Antibody variants against a bacterial CPCC domain protein

The surface covered by this antibody Fv lay on a bacterial cysteine-rich CPCC domain-containing protein. Short strands presented aromatic and aliphatic side chains alongside a glutamate, with loops and helices around them.

Target sequence: MIRRILQWLGIRKEFGWYQPEDPTPREQCPCCDYISLAERNRYLICPICFWEDEGQDLHAPDEYSGPNHMSLREGRENFLAFGACSRDMLEHVLLPEDRGDYRYIKRSLDSQCEDEKNR

Starting design: VH: EVQLVQSGAEVKKPGSSVKVSCKASGGTFRDSKISWVRQAPGQGLEWMGVIVVYDGVTNYAQKFQGRVTITADESTSTAYMELSSLRSEDTAVYYCARTHRGSPFWALDYWGQGTLVTVSS VL: NFMLTQPHSVSESPGKTVTISCTRSSGRVGSLVAQWYQQRPGSAPTTVIYENNKRHSGVPDRFSGSIDSSSNSASLTISGLKTEDEADYYCQSVDITTVVLVFGGGTKLTVL

In silico complex, binder last:
């Protein structure tokens, strides 16, 4: 009751933590390029490739990702090669025929990713 | 080997706060994800939230949002859970547990011994 | 969000086999990944099974886990029951897209 009143007034949308207010996928996975995440940087796991989103993206593809035990470049190459961020995740990913609810927007790794360390 | 050692039992009055500690040893604390799980007397396990130690990102169960704060101190390898506005139904054993490092499914692999928090007038 | 439903209790004689079920209320068939924890009276939980069927270090091979993909359910099977197996057993899973950990209500195993 009280929560419904607050929601009706637009003052507070939720009393829970970081479950996305709308769990609908709307953010692009940095590993597989599918729109498969509700939010970025929240350690959500992409159901398409099983990349754990600790926040890394294409501007720094060679940085090591602790949760994934590899760089984003490696994860992207793995997905293209065999359909998951790593071979250990193959049995868990959505099969290609089940991906129909997810949009795909291809991005390329930019060879111009900068490392401005010359100081 | 990983060990999680929690602070001792506490007796609290309604409306107050409690802060339970969970000291980790035998692993790389910075790489840890630490969950807090409670169990009221005679009841089941209830997940409260998690912290990713590396960057401080927290996820709390909706039931506890606004009352729970989970933190970590890398210098002492210690995670903390603070629960405010205590009520009698918050009487429970509070556990910390580490997420299995090799699993993306947030399995809990090592558990603390538990901390009894009693809320009574 | 989903719920995990377990039977409240099961009992069986020493030397026999018991199976404890864990049914997920919703979710895509075949996507359930379950963990299992044992809690003896007065003790903290300990991990028995993770990722459906992988035994945690030190867990005897008479403990096994499985998934029934057609029914959105997981099972913990304990063969050769011993009196020391008398405990509460909890299944757990996660919604990987929101990072919400969900426990089943627990099953009390009595060995008589």
């Amino acid at each position: 009751m009280i929560r419904r009143i607050l929601q009706w007034l637009g003052i507070r949308k939720e009393f829970g933590w970081y479950q996305p207010e709308d769990p609908t996928p709307r953010e692009q996975c940095p590993c597989c390029d599918y729109i498969s995440l509700a939010e970025r940087n929240r350690y959500l796991i992409c159901p398409i490739c099983f990349w754990e989103d600790e926040g890394q993206d294409l501007h720094a593809p060679d940085e090591y990702s602790g949760p994934n035990h590899m760089s984003l470049r490696e994860g992207r190459e793995n997905f293209l090669a065999f359909g998951a961020c790593s071979r250990d995740m193959l049995e868990h990913v959505l099969l290609p025929e089940d991906r129909g609810d997810y949009r795909y927007i291809k991005r390329s790794l930019d060879s111009q990713c900068e490392d401005e360390k010359n100081r | 080997e990983v060990q999680l050692v929690q602070s001792g039992a506490e007796v609290k009055k309604p409306g107050s706060s409690v802060k339970v500690s969970c000291k980790a040893s035998g692993g790389t604390f910075r790489d840890s994800k630490i969950s807090w799980v409670r169990q009221a007397p005679g009841q089941g396990l209830e997940w409260m939230g998690v912290i990713v130690v590396y960057d401080g990102v927290t996820n709390y169960a909706q039931k506890f949002q606004g009352r729970v704060t989970i933190t970590a101190d890398e210098s002492t390898s210690t995670a903390y859970m603070e629960l405010s506005s205590l009520r009698s139904e918050d009487t429970a054993v509070y556990y910390c547990a580490r997420t299995h490092r090799g699993s993306p499914f947030w399995a809990l692999d090592y558990w603390g011994q538990g901390t009894l928090v009693t809320v009574s007038s | 969000n989903f719920m995990l439903t377990q039977p409240h209790s099961v009992s069986e004689s020493p030397g026999k086999t018991v199976t404890i079920s864990c049914t997920r209320s919703s979710g895509r068939v075949g996507s359930l990944v379950a963990q299992w924890y044992q809690q003896r009276p007065g003790s903290a939980p300990t991990t028995v099974i993770y990722e459906n069927n992988k035994r945690h270090s030190g867990v005897p091979d008479r403990f096994s886990g499985s998934i029934d993909s057609s029914s959105n359910s997981a099972s913990l099977t304990i063969s050769g029951l011993k009196t020391e197996d008398e405990a509460d057993y909890y299944c757990q899973s996660v919604d990987i897209t929101t990072v919400v950990l969900v426990f089943g209500g627990g099953t009390k195993l009595t060995v008589l």

The structures were modelled and the binding effects estimated by computer, with nothing measured experimentally. Numbering is sequential along each chain. Antibody residues carry a VH or VL label, and all others belong to the target.

Trial 1 made the mutation VL p.Val94Leu in CDR-L3, where the valine had no consistent contact with the target. It scored below the starting design. The model could not place the variant reliably, and the contacts offered no explanation.

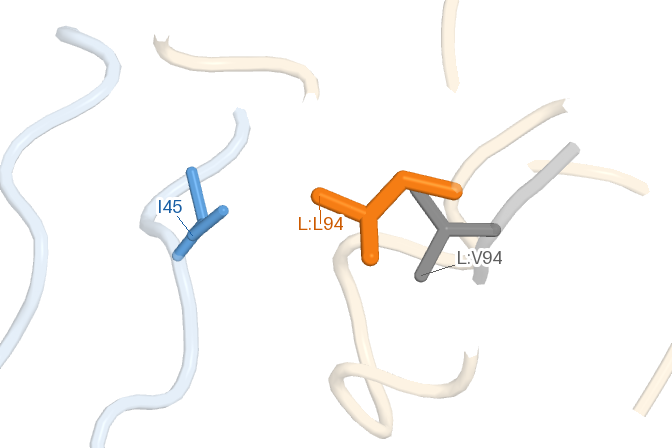
VL p.Val94Leu is shown with target Ile45, with the old side chain gray, the new one orange and the target blue. These views use one predicted model apiece and draw its polar contacts as dashes; a bond that most other predictions lack is treated as absent in the text.

Trial 2 combined VH p.Asp55Val/p.Phe105Asp. The CDR-H2 aspartate had hydrogen-bonded to and rested against target Tyr43, while the CDR-H3 phenylalanine lay against Phe50 and His92. The pair was predicted to impair binding, and its arrangement was uncertain. Losing the hydrogen bond or putting a charge on an aromatic patch could each have been responsible.

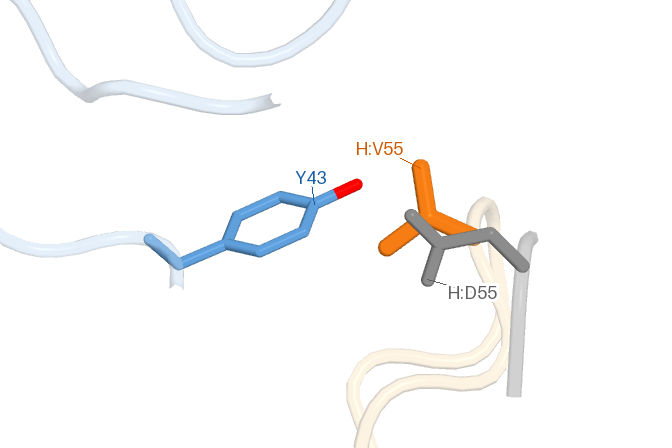
VH p.Asp55Val is overlaid on the earlier pose beside target Tyr43.

Trial 3 introduced VL p.Ile96Phe. This CDR-L3 isoleucine had shared a backbone hydrogen bond with target Ile45 and nestled against Ile45 and Phe50. The mutation was predicted to be harmful. No dependable structure emerged, but a rigid ring may have fitted poorly where the backbones met.

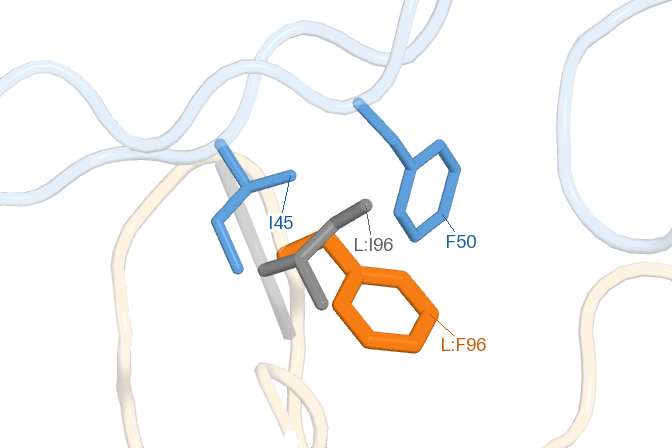
VL p.Ile96Phe is superimposed on the earlier pose with target Ile45 and Phe50.

In trial 4, VH p.Lys33Thr replaced the CDR-H1 lysine that formed a salt bridge with target Glu52. This was predicted to be deleterious. The new contacts were unclear, although threonine, short and uncharged, presumably could not replace that pairing.

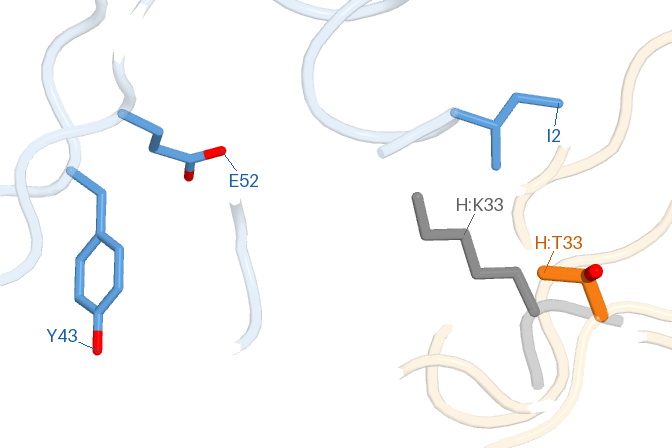
VH p.Lys33Thr appears with target Ile2, Tyr43 and Glu52.

Trial 5 changed CDR-L3 with VL p.Ile96Leu/p.Val99Trp. The isoleucine had contacted target Ile45 and Phe50, and the valine Leu44. The variant scored below the starting design and lacked a well-defined placement. Altered branching or the bulk of tryptophan might have disturbed the fit along the strand.

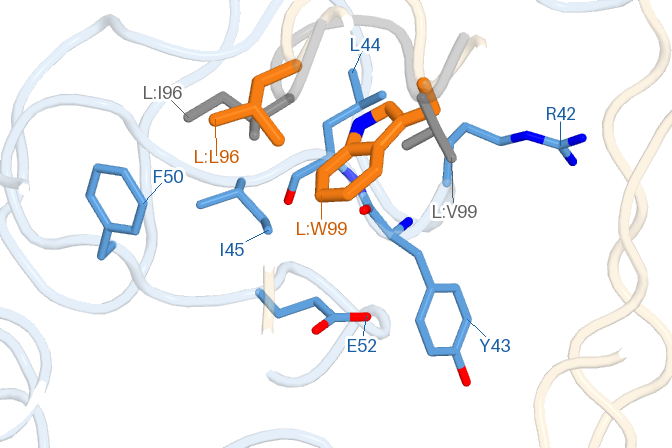
VL p.Ile96Leu/p.Val99Trp is laid onto the earlier pose near target Leu44, Ile45 and Phe50.

Trial 6 tested VL p.Val99Glu, removing only the valine that sat against target Leu44. It was predicted to impair binding. The geometry remained unsettled, but a carboxylate would probably be costly to bury beside leucine.

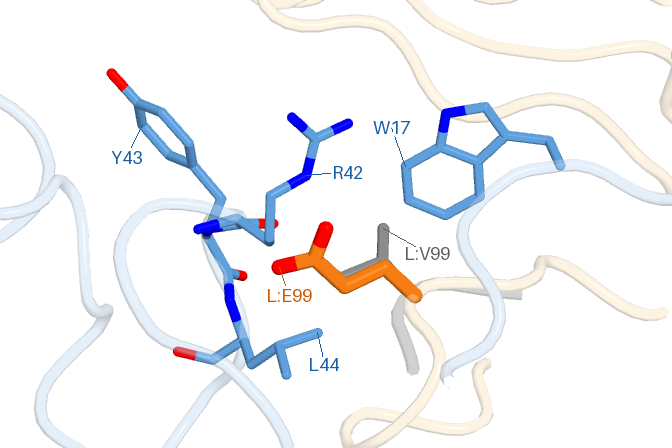
VL p.Val99Glu is overlaid on the earlier pose with target Trp17, Arg42, Tyr43 and Leu44.

Trial 7 made VH p.Asp55Glu/VL p.Arg28Lys. The aspartate had bonded to target Tyr43, and the CDR-L1 arginine had leaned on target Leu94. Together the mutations were predicted to be harmful, and they gave no trustworthy complex. Since both charges were preserved, side-chain length or shape likely mattered at one site or both.

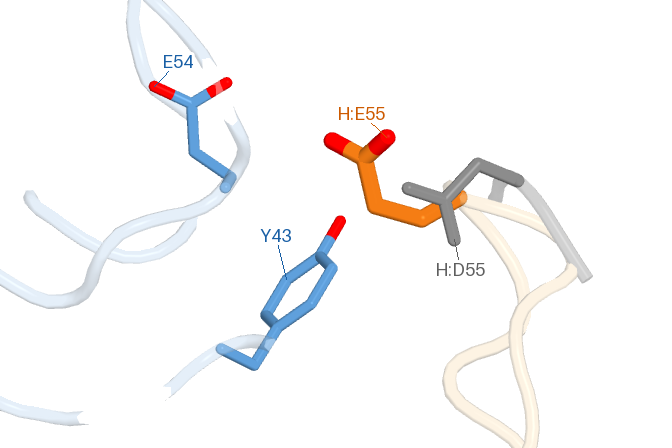
VH p.Asp55Glu is placed on the earlier pose beside target Tyr43 and Glu54.

Trial 8 paired VL p.Ile96Val/p.Val100Met in CDR-L3, where the isoleucine touched target Ile45 and Phe50 and the valine touched Gln19. This also scored below the starting design, with its position in doubt. A shorter side chain may have covered the hydrophobic patch less well, or methionine may have crowded Gln19.

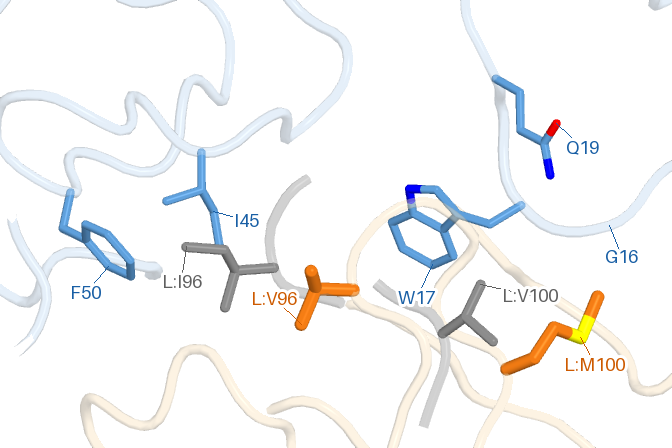
VL p.Ile96Val/p.Val100Met is drawn with target Gly16, Trp17, Gln19, Ile45 and Phe50.

In trial 9, VH p.Arg101His replaced a CDR-H3 arginine that only grazed target His69. The mutation was predicted to be neutral and was not kept. Histidine found no lasting contact, the antibody shifted, and VL Thr98 lost its packing against Pro20. The arginine had apparently contributed little.

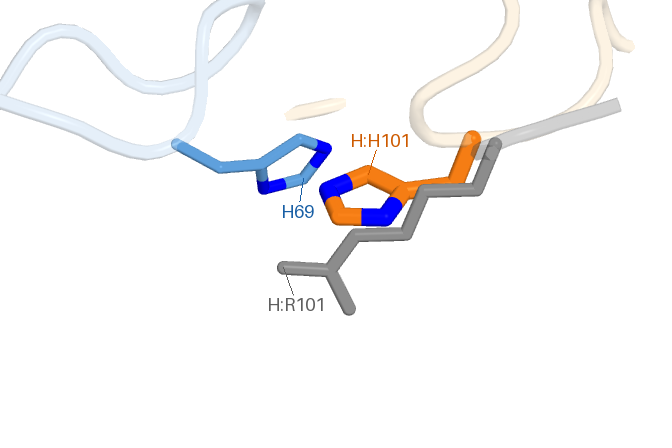
VH p.Arg101His is shown with target His69.

Trial 10 joined VH p.Lys33Leu/p.Arg101Gly, replacing both the salt-bridge partner of target Glu52 and the arginine near His69. The combination was predicted to be deleterious, and no reliable arrangement was found. Loss of the salt bridge would fit the earlier threonine result, though glycine might also have loosened CDR-H3.

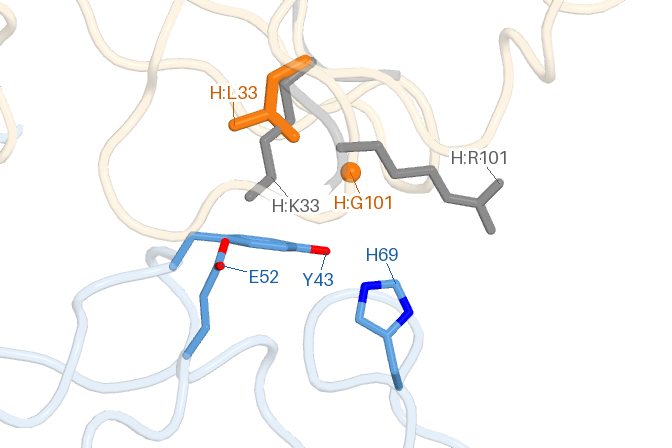
VH p.Lys33Leu/p.Arg101Gly is superimposed on the earlier pose with target Tyr43, Glu52 and His69.

Trial 11, still built on the starting design, made VH p.Thr58Pro/VL p.Asp95Glu. The CDR-H2 threonine had hydrogen-bonded through its backbone to target Arg42, whereas the CDR-L3 aspartate had no regular partner. The pair was predicted to improve binding, and the variant became the best design so far.

The proline's backbone bonded to that of target Trp17, while the glutamate made no sustained contact. Elsewhere, VH Tyr54 settled against Tyr64 and Gly66, and VH Asp55 came near the like-charged target Glu54. Proline may have held its loop in a favorable shape, but neither mutation was tested alone.

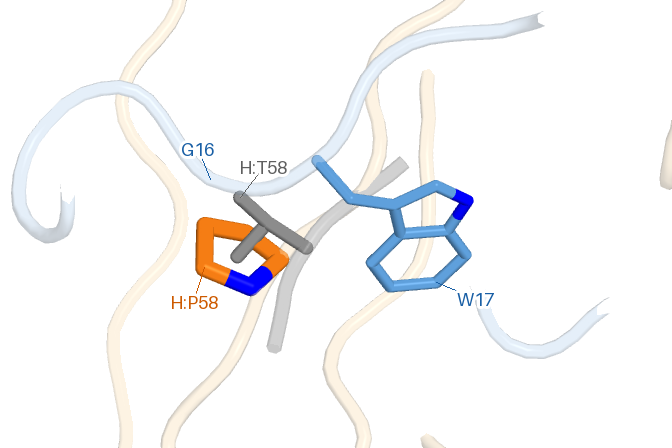
VH p.Thr58Pro appears with target Gly16 and Trp17, with the old binder laid onto the new pose.

Trial 12 added VL p.Glu51Tyr/p.Val99Tyr to that design. The CDR-L2 glutamate had hydrogen-bonded to target His92 while lying near the negative Glu91, and the valine had touched Trp17 and Leu44. The variant scored far below the best design so far and could not be placed with confidence. Any relief of charge repulsion was perhaps outweighed by a lost hydrogen bond or crowding at Leu44.

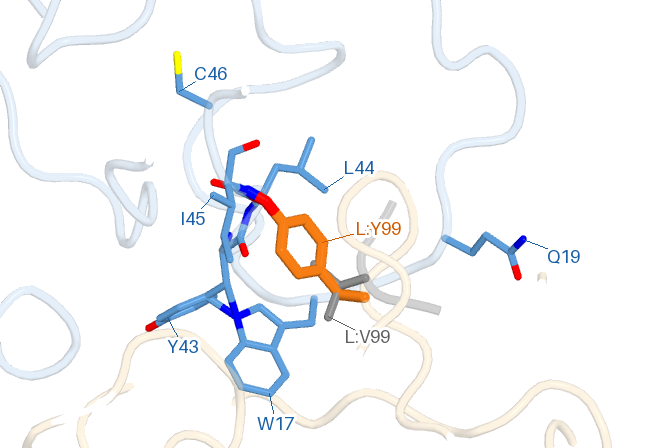
VL p.Val99Tyr is drawn among target residues including Trp17, Tyr43 and Leu44.

Trial 13 made VL p.Thr98Tyr, at a CDR-L3 threonine that brushed target Gln19, Pro20, Pro23 and Leu44. It was predicted to be very harmful. Its structure was uncertain, but those light contacts may have outlined a space too small for a ring.

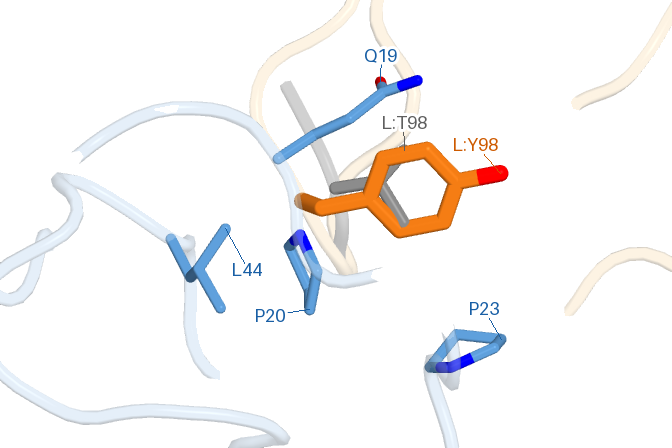
VL p.Thr98Tyr is shown with target Gln19, Pro20, Pro23 and Leu44.

Trial 14 returned to the isoleucine against target Ile45 and Phe50 with VL p.Ile96Tyr. This was predicted to impair binding severely, leaving no clear picture of the complex. As with phenylalanine, an aromatic side chain probably did not suit the close approach to the strand.

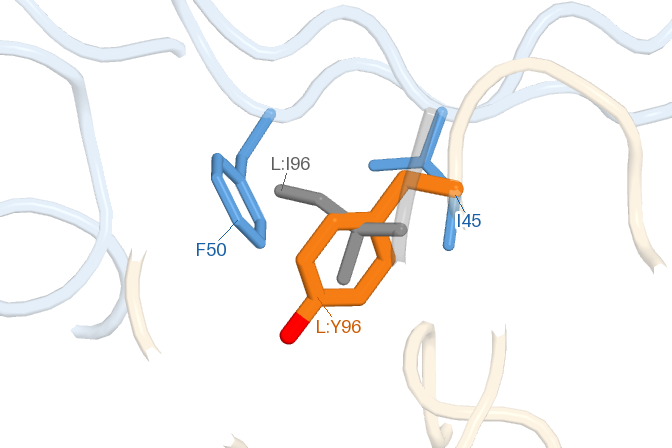
VL p.Ile96Tyr appears beside target Ile45 and Phe50.

Trial 15 introduced VH p.Arg101Leu, at an arginine that now rested on target His69. The mutation was predicted to be beneficial and was carried forward. Leucine lay against Pro67, and the antibody shifted. Hydrogen bonds formed from the VH Pro58 backbone to Arg42, from VH Asn59 to the Arg42 backbone, and from the VH Gly102 backbone to His69. Meanwhile, VH Val50 left Trp17, and VH Tyr54 left Tyr64 and Gly66. A nonpolar side chain plausibly suited the proline ring better than arginine or histidine did, although histidine had been tested in a different background.

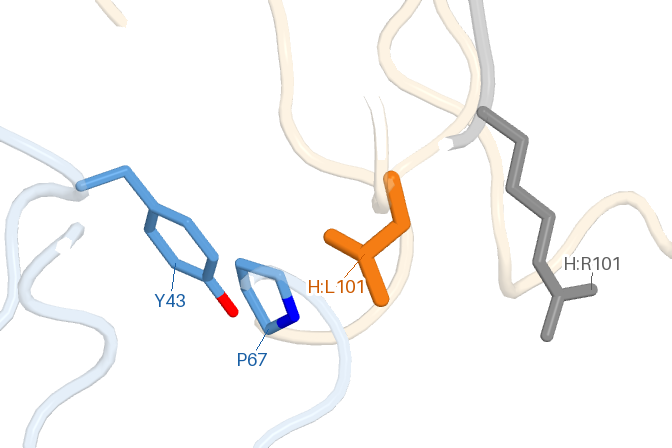
VH p.Arg101Leu is shown with target Tyr43 and Pro67, with the old binder overlaid on the new pose.

Trial 16 applied VL p.Val94Leu to this design, in which the valine still had no stable target contact. The variant scored far above the best design so far and replaced it. Leucine just reached target Ile45. Farther away, framework residue VH Val68 gained packing and a backbone hydrogen bond with Tyr18, and VH Trp106 hydrogen-bonded to Glu52. The faint local contact hardly explained so large a gain. Because the same mutation was predicted to be harmful in trial 1, its effect seemed to depend on the intervening mutations, perhaps through the seating of the whole Fv.

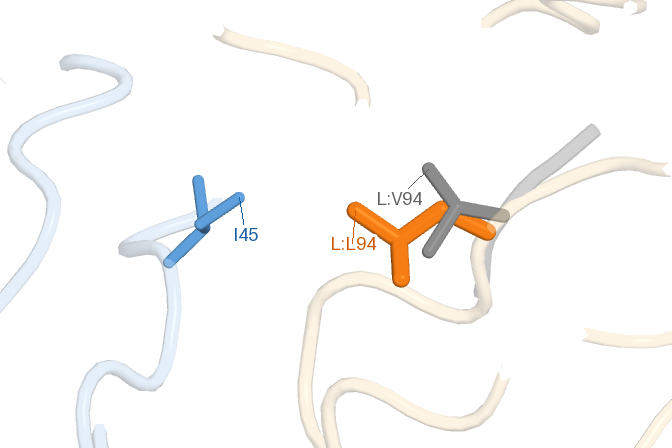
VL p.Val94Leu is drawn beside target Ile45.

The best design overall carried VH p.Thr58Pro/p.Arg101Leu and VL p.Val94Leu/p.Asp95Glu. It scored far above the starting design, and its interface was modelled with confidence.

Final design: VH: EVQLVQSGAEVKKPGSSVKVSCKASGGTFRDSKISWVRQAPGQGLEWMGVIVVYDGVPNYAQKFQGRVTITADESTSTAYMELSSLRSEDTAVYYCARTHLGSPFWALDYWGQGTLVTVSS VL: NFMLTQPHSVSESPGKTVTISCTRSSGRVGSLVAQWYQQRPGSAPTTVIYENNKRHSGVPDRFSGSIDSSSNSASLTISGLKTEDEADYYCQSLEITTVVLVFGGGTKLTVL

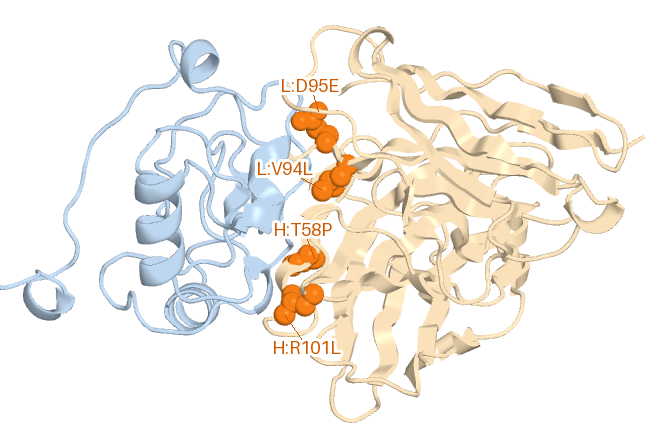
The whole final complex shows the target in pale blue, the binder in pale orange and the side chains that differ from the start as orange spheres.

Against this target, the predictions favored a close fit along the strand from Tyr43 to Ile45. That meant isoleucine at VL 96, pairing backbones with Ile45 and covering Phe50, together with compact threonine and valine at VL 98 and 99. They favored lysine at VH 33 opposite Glu52. The modelled interface also retained VH Asp55 and VH Trp106 against Tyr43, and aromatic VH Phe105 against Phe50, Met89 and His92, though none was tested singly.

Nonpolar leucine was preferred at VH 101 beside Pro67. VH Pro58 and VL Glu95 were supported only as a pair, and VL Leu94 only with the other retained mutations present. The changes to avoid, by these predictions, were aromatic rings at VL 96 or 98, negative charge and probably bulk at VL 99, and loss of the positive charge facing Glu52.